Designing a minibinder against a Priestia transcriptional regulator

The target is a transcriptional regulator from Priestia, possibly a single domain of the protein.

Target sequence: MENIIQQLQSLGFNQYESKVYVTLVKKGSSTAYSISKHSGVPRARVYDILQTLEEKGMVLKEESNDGTRYTSLPVDAFLHSLQKKWNETYEDVSETLKRLEAAESIEESRVMTMKGERAILAFCESLLLKAKNKIVISLWPDIYNELKPLLLQLRESVTLKGIVFEQDEAMEEFDRHRHTSYTENIGNQNWFIISVDSSEMIYGHKEMAYYTNNAVNINLLENYIWHDILVNRLVEKSDQEMDRWIERERESFFA

Starting binder, 86 residues: GIEGMSEEELAAYFLEVLRTNPIEEGKAIILDALRADKSSKNFERYMNGMFKAMRETKDEEIGLAIFFVAYDYAYDQPQALEFLAN

Structure prediction before any mutation:
């Protein structure tokens, strides 16, 4: 019950509209009193809500000798109408926002900071979809697992290269980084690096990330990924003592 | 030259150079020998010789020296990542 109310709110209905509609779908033909009682919507508000839902084509008012009753129209009819309206609104918003963006004056941006996991993920997805030739990545589990469905789709059209961390299974295109004390100590600093066509890059972590199209920054981080792959493969071709020796050498470097 | 050496002979040679010279001088001797062969056909054998030497030595300084020579040699080779792929 509460989950479906929240889902309807995300589609543009207020809480009271959602509660009343769900009650009618569940209970069938009902009086305003019964709707108020079962939906938890105050009686002072229920008539206005029913009028609004009727105007939206979601509810039918039935008059009879026994009084006024309300019923929901078929759920399939509601869902089809909702989807059609959403599609039309989406197209209008898309066209308007693209027109507004195109009217913006030419302005060069060197670095852009982004906050918020949902916004960062959406930007990563939009950047990946722009790829024409290749994608180079260095990904920890959170971002890798979120992007994997899209990466599986993109393997059909672009070259995928890079390395992933802490994965039992990874796409064949990517190396799996060996487990070391270096990777254990990173902890909550799990990064991601995504380079598209060696021309655009986003990097950071899931709460704060940076976009750049600066060639020097991209070259530095792509070379880091290349060196990380090379070292990882060389260590894996050797043995466990070499891995410990490399770790001690690294500790000495950062001491 | 080293062009005729087996992987086992290469490993023995690399270890001998590093045991009988100062480490930095030994690394340079080995890297120069590897780069003197301009042919790409011996790349895999040279790399495998170095891996064999790394696995055979118990001396950390010598093992790291060979690892960094392998890194420097592989860095400039176009076939390195493909050969090293699993």
């Amino acid at each position: 019950m509460e989950n479906i109310i929240q889902q309807l709110q995300s589609l543009g209905f207020n809480q009271y509209e959602s509660k009343v509609y769900v009650t009618l779908v569940k209970k069938g033909s009902s009086t305003a009193y019964s709707i108020s009682k079962h939906s938890g919507v105050p009686r002072a508000r229920v008539y206005d809500i029913l009028q609004t839902l009727e105007e939206k084509g979601m509810v039918l008012k039935e008059e009879s000798n026994d009084g006024t009753r309300y019923t929901s129209l078929p759920v399939d009819a509601f869902l089809h109408s909702l989807q059609k309206k959403w599609n039309e609104t989406y197209e209008d918003v898309s066209e308007t926002l693209k027109r507004l963006e195109a009217a913006e004056s030419i302005e060069e941006s060197r670095v852009m900071t982004m906050k918020g996991e949902r916004a960062i993920l959406a930007f990563c997805e939009s950047l990946l979809l722009k790829a024409k030739n290749k994608i180079v990545i260095s990904l920890w589990p959170d971002i890798y697992n979120e992007l994997k469905p899209l990466l599986l789709q993109l393997r059909e059209s672009v070259t995928l290269k890079g390395i992933v961390f802490e994965q039992d299974e990874a796409m064949e295109e990517f190396d799996r980084h060996r487990h070391t004390s270096y990777t254990e100590n990173i902890g909550n600093q799990n990064w991601f690096i995504i380079s598209v066509d060696s021309s655009e890059m986003i990097y950071g972590h899931k709460e704060m990330a940076y976009y750049t199209n600066n060639a020097v920054n991209i070259n530095l981080l792509e070379n880091y990924i290349w060196h990380d792959i090379l070292v990882n493969r060389l260590v894996e071709k050797s043995d466990q003592e070499m891995d410990r020796w490399i770790e001690r050498e690294r500790e000495s470097f950062f001491a | 030259g080293i062009e005729g050496m087996s992987e086992e002979e290469l490993a023995a040679y690399f270890l001998e150079v590093l045991r009988t010279n100062p480490i930095e001088e030994g690394k340079a001797i080995i890297l120069d020998a590897l780069r003197a062969d301009k042919s790409s056909k011996n790349f895999e054998r040279y790399m495998n010789g170095m891996f064999k030497a790394m696995r055979e030595t118990k001396d950390e300084e010598i093992g790291l020296a060979i690892f960094f020579v392998a890194y420097d040699y592989a860095y400039d080779q176009p076939q390195a990542l493909e050969f090293l792929a699993n």

The site is mainly a helical surface running from target W226 to E249, mixing hydrophobic and charged side chains, with strand and loop residues nearby. The binder meets it with helices 3, 4 and 5. All structures and binding changes here come from computer predictions, not measurements. Each round makes substitutions in the incumbent, the best design so far.

If F51L+F67L is made, is the binder stronger or weaker? Weaker, by prediction. In helix 3, binder F51 lies against target L234 and K237, whereas leucine reaches only K237. In helix 4, L67 keeps the phenylalanine's partners, target L234, V235, M242 and I246, but may fill that hydrophobic patch less fully. The starting design remains the incumbent.

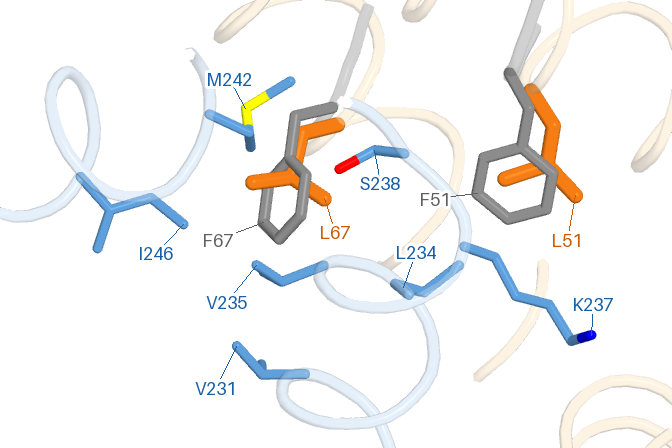
F67L and F51L near target L234, K237, M242 and I246, with old side chains in gray, new ones in orange and target residues in blue. Here and below, any dashes link polar atoms that lie close in one sampled model; a bond that most other predictions lack is treated as absent in the text.

Could F51L+F68Y+Y75D weaken the interaction? Unlikely; it is predicted to strengthen it. L51 again gives up target L234. In helix 4, the hydroxyl added at Y68 turns a simple contact with target E249 into a hydrogen bond, and D75 hydrogen-bonds to target W226 and H227, where tyrosine only rested against them. Binder Y71 loses its bond to H227. All three substitutions are carried forward, and since F51L is among them, F67L looks the likelier cause of the previous setback.

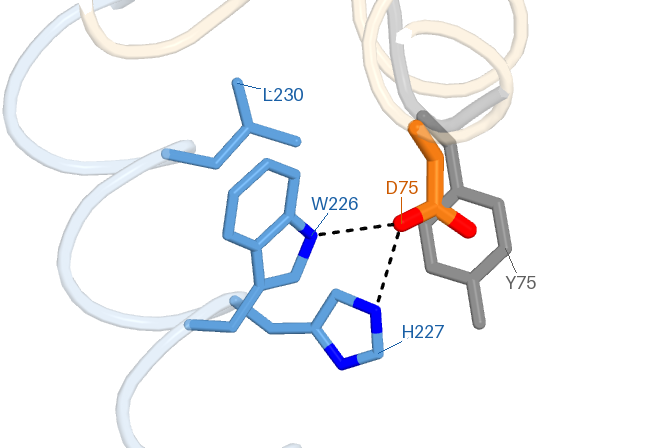
Y75D beside target W226, H227 and L230.

What is the expected outcome of E60R+A74G+L81S? Binding is likely much impaired, and the variant finds no reliable placement. In the incumbent, E60 of helix 4 forms a salt bridge with target R248, A74 touches target L230, and L81 of helix 5 covers target W226, I229, L230 and R233. Arginine could repel R248, glycine tends to loosen helices, and serine removes hydrophobic surface, so any of them could be responsible.

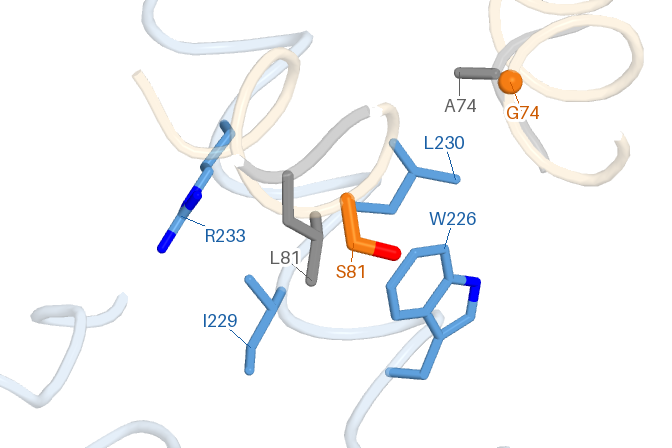
L81S and A74G, overlaid on the incumbent's pose, near target W226, I229, L230 and R233.

Does Y68F+D75Y+E82D make a better binder? No, its predicted binding is about the same. Positions 68 and 75 revert, trading their hydrogen bonds for ring contacts with the same target residues, while binder Y71 regains its bond to H227. Position 82 only grazes target R233 either way. The surrendered bonds therefore seem dispensable, and F51L may have contributed to the earlier gain. The incumbent stays.

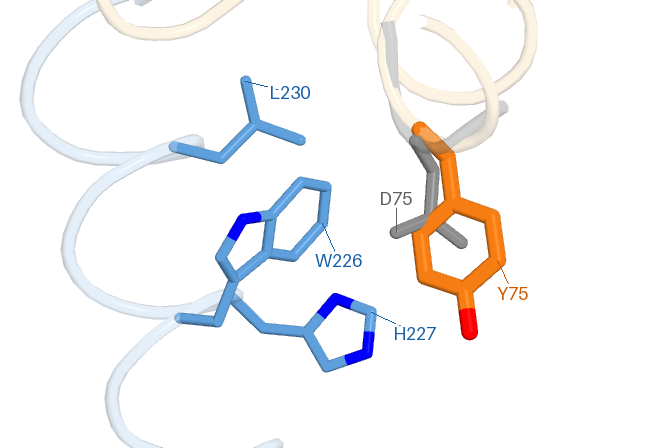
D75Y beside target W226, H227 and L230.

With A70W+L81I, would you call the binder stronger or weaker? Weaker, in the model. Binder A70 in helix 4 hardly reaches target L234, while tryptophan lies against both L234 and K237. I81 keeps most of leucine's partners but loses target I229, and binder M54, R55 and A74 also shed contacts. The bulky ring may shift the fit, or isoleucine's branched shape may suit its spot poorly. Neither is kept.

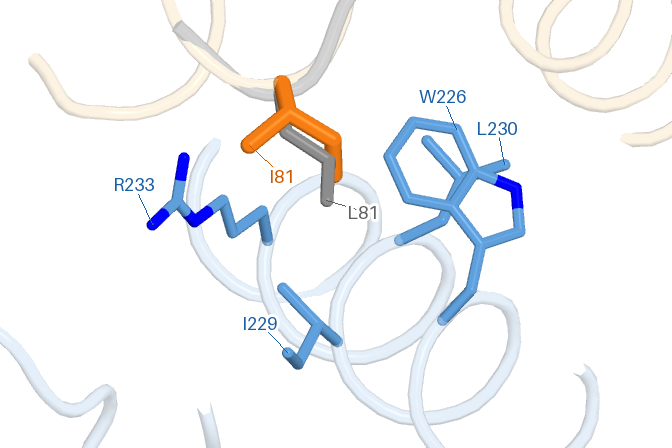
L81I among target W226, I229, L230 and R233.

Could Y71I+D75Y weaken the interaction? Yes, the prediction is that it does. Isoleucine at 71, in helix 4, retains target L230, V231 and L234 but no longer reaches H227, and Y75 replaces hydrogen bonds to W226 and H227 with packing. Binder L84 also loses a backbone bond to target K237. Because D75Y was tolerated earlier, suspicion falls on removing the ring at 71.

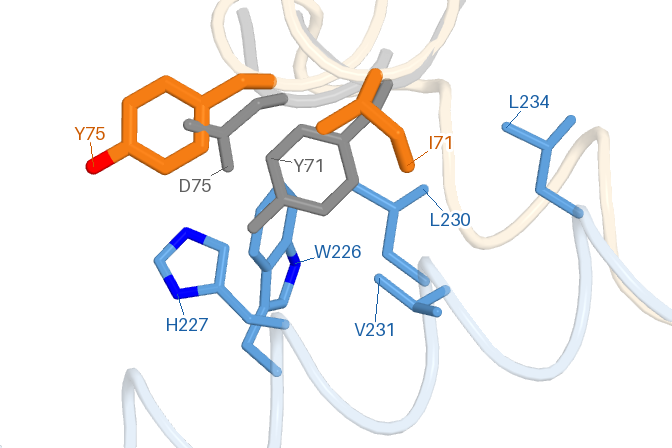
Y71I and D75Y facing target W226, H227, L230, V231 and L234.

How should D75P+L81I compare with the incumbent? It is predicted to bind far worse, with no trustworthy arrangement on the target. Proline cannot make aspartate's bonds to target W226 and H227, and lacks the backbone NH that a helix relies on, so it may distort helix 4. Isoleucine again replaces the leucine that contacts target I229, and may share the blame.

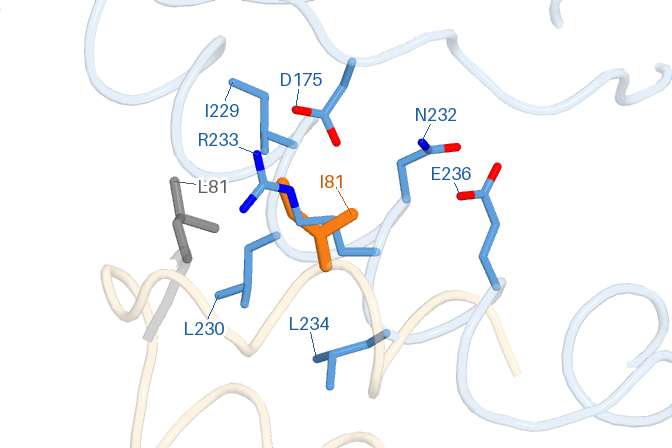
L81I, overlaid on the incumbent's pose, near target I229, L230, R233 and L234.

Does K58H+F67L+D75N improve the binder? No, it is modelled as far worse. Binder loop position 58 stays at the fringe, near target W245. L67 misses target V231, which F67 reaches in the incumbent, N75 bonds to W226 but not H227, and binder Y68 loses its bond to E249. F67L has now appeared in two weaker variants, suggesting that this patch prefers the aromatic ring, though it is never tested alone.

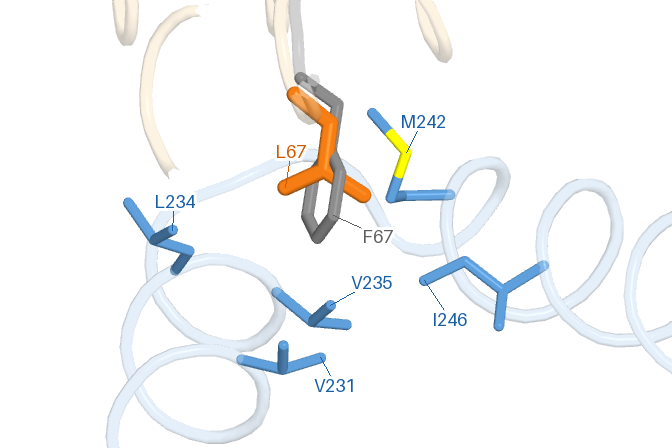
F67L against target V231, L234, V235, M242 and I246.

If D59N+D75K is made, is binding stronger or weaker? Neither; it is computed to be comparable. Binder loop position 59 only brushes target W245, before and after. K75 leans on target W226 in place of aspartate's hydrogen bonds, and binder Y71 picks up the bond to H227. Even reversed charge is tolerated at 75, but the incumbent is unchanged.

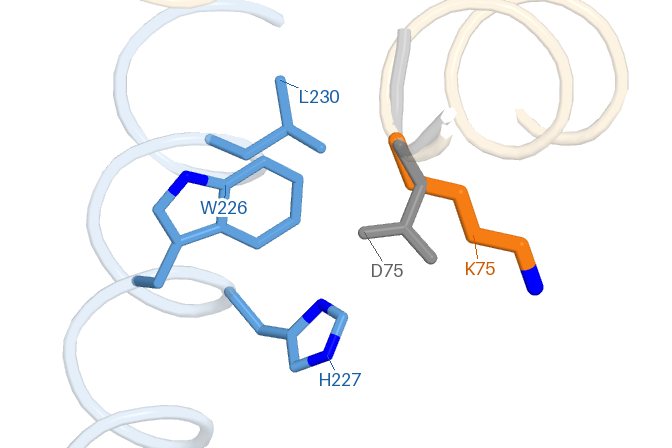
D75K beside target W226, H227 and L230.

Could Y71H+L81Y weaken the interaction? Unlikely; stronger binding is expected. H71 gives up target V231 and L234 but keeps L230 and takes over the hydrogen bond to H227 from binder D75. Y81 leaves L230, holds W226, I229 and R233, and extends to K161 on a target strand. The compact polar ring at 71, the longer reach at 81, or both may explain the gain. This pair joins the incumbent.

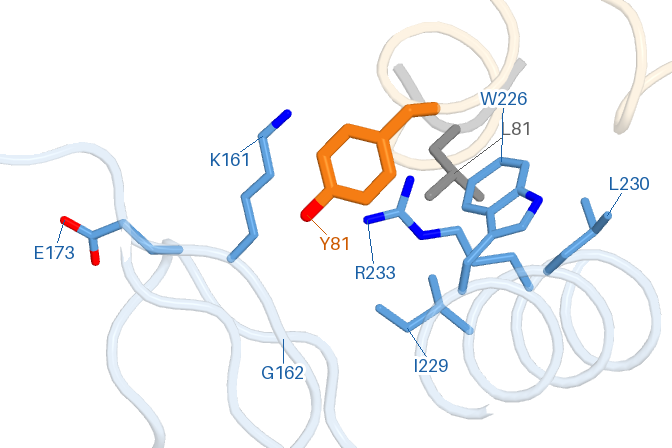
L81Y among target K161, E173, W226, I229 and R233.

What is the expected result of R55Y+E60R? Binding is likely far poorer, and the model cannot settle on a bound position. In the incumbent, R55 of helix 3 hydrogen-bonds to the backbone of target K237 and touches S238, a role tyrosine may be too rigid to fill. E60R again exchanges the salt bridge to target R248 for like charges, a plausible common cause of both failures containing it.

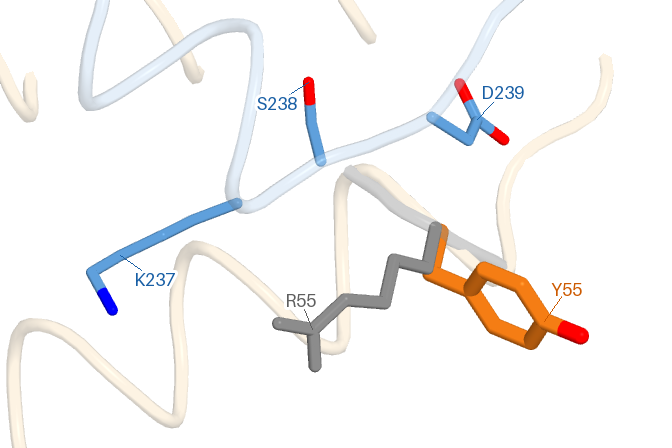
R55Y, overlaid on the incumbent's pose, near target K237, S238 and D239.

Does E60D+F67W+F83I give a better binder? No, a much worse one by prediction, with no dependable bound structure. Aspartate keeps the charge at 60 but may be too short for target R248. Tryptophan may crowd the patch around target V235, M242 and I246 that F67 occupies. F83, in helix 5, only skims target K237, though replacing it could disturb the binder's own fold. These effects cannot be separated.

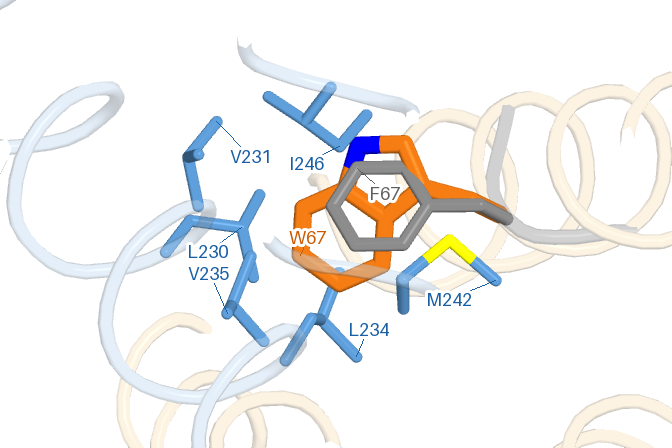
F67W, overlaid on the incumbent's pose, facing target V231, L234, V235, M242 and I246.

Would T57I+A85M make the binder stronger or weaker? Stronger, the model predicts. Binder loop position 57 remains marginal to target W245. In helix 5, A85 scarcely meets target R233, whereas the long, flexible methionine reaches F174 and D175 in a target loop. Binder Y81 leaves R233 and hydrogen-bonds to the backbone of target E173, while binder L84 gains W226 and loses K237. Engaging this loop is the likeliest explanation, and both substitutions are carried forward.

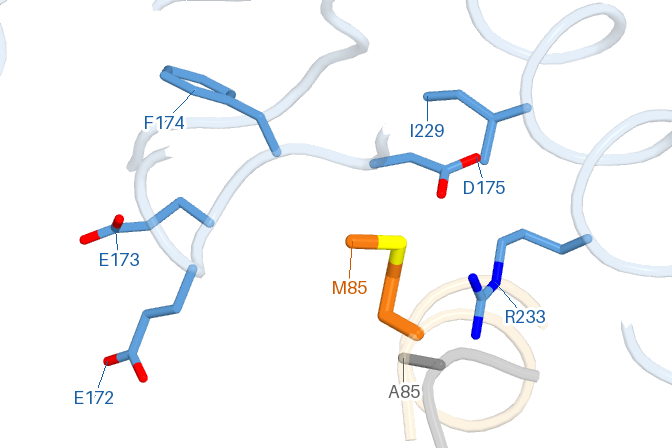
A85M near target E173, F174, D175 and R233.

Could E60S+A80R weaken the interaction? Yes, the predicted loss is large. S60 still touches target W245 but forms no salt bridge with R248. In helix 5, A80 nestles against target W226, whereas arginine finds no lasting partner. Binder Y81 also loses its bond to E173, and L84 its contact with W226. Both ends of the interface suffer, so either substitution could matter.

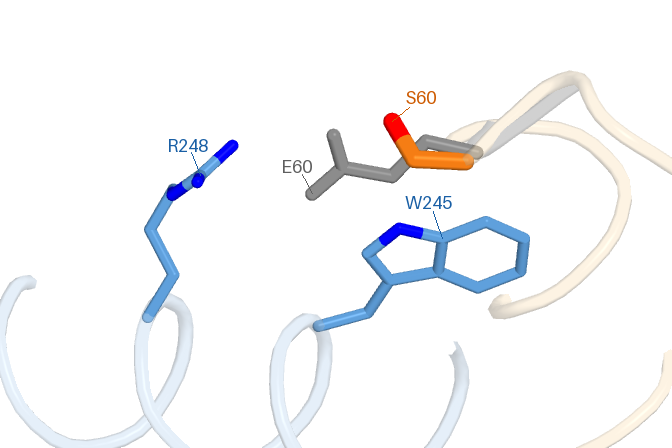
E60S beside target W245 and R248.

The best design overall carries F51L+T57I+F68Y+Y71H+Y75D+L81Y+A85M. It is predicted to bind far better than the start, with a confidently modelled interface.

Final sequence: GIEGMSEEELAAYFLEVLRTNPIEEGKAIILDALRADKSSKNFERYMNGMLKAMREIKDEEIGLAIFYVAHDYADDQPQAYEFLMN

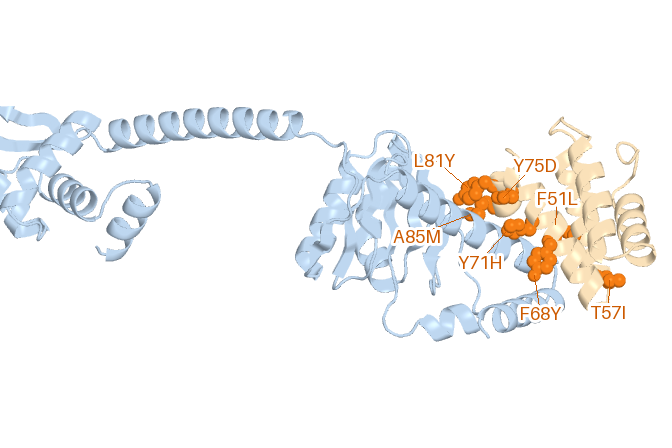
The whole final complex, with the target pale blue, the binder pale orange and side chains that differ from the start as orange spheres.

What does this target want from a binder? The predictions favor a hydrophobic center, with binder F67 against target V231, L234, V235, M242 and I246, supported by M54 and L64. At one end they favor glutamate at 60, paired with target R248, and they retain R55 at the backbone of K237. At the other they favor tyrosine at 81 and methionine at 85, reaching target K161 and the E173 to D175 loop, with small A80 and hydrophobic L84 against W226. Position 71 seems to suit a polar ring beside L230, although histidine's bond to H227 does not persist in the final model. Position 68 accepts phenylalanine or tyrosine, and 75 accepts aspartate, tyrosine or lysine.

The predictions argue against replacing E60, resizing F67, isoleucine at 71 or 81, bulky residues at 70 or 80, and glycine or proline in helix 4. Each warning remains an inference, because these substitutions were always made alongside others.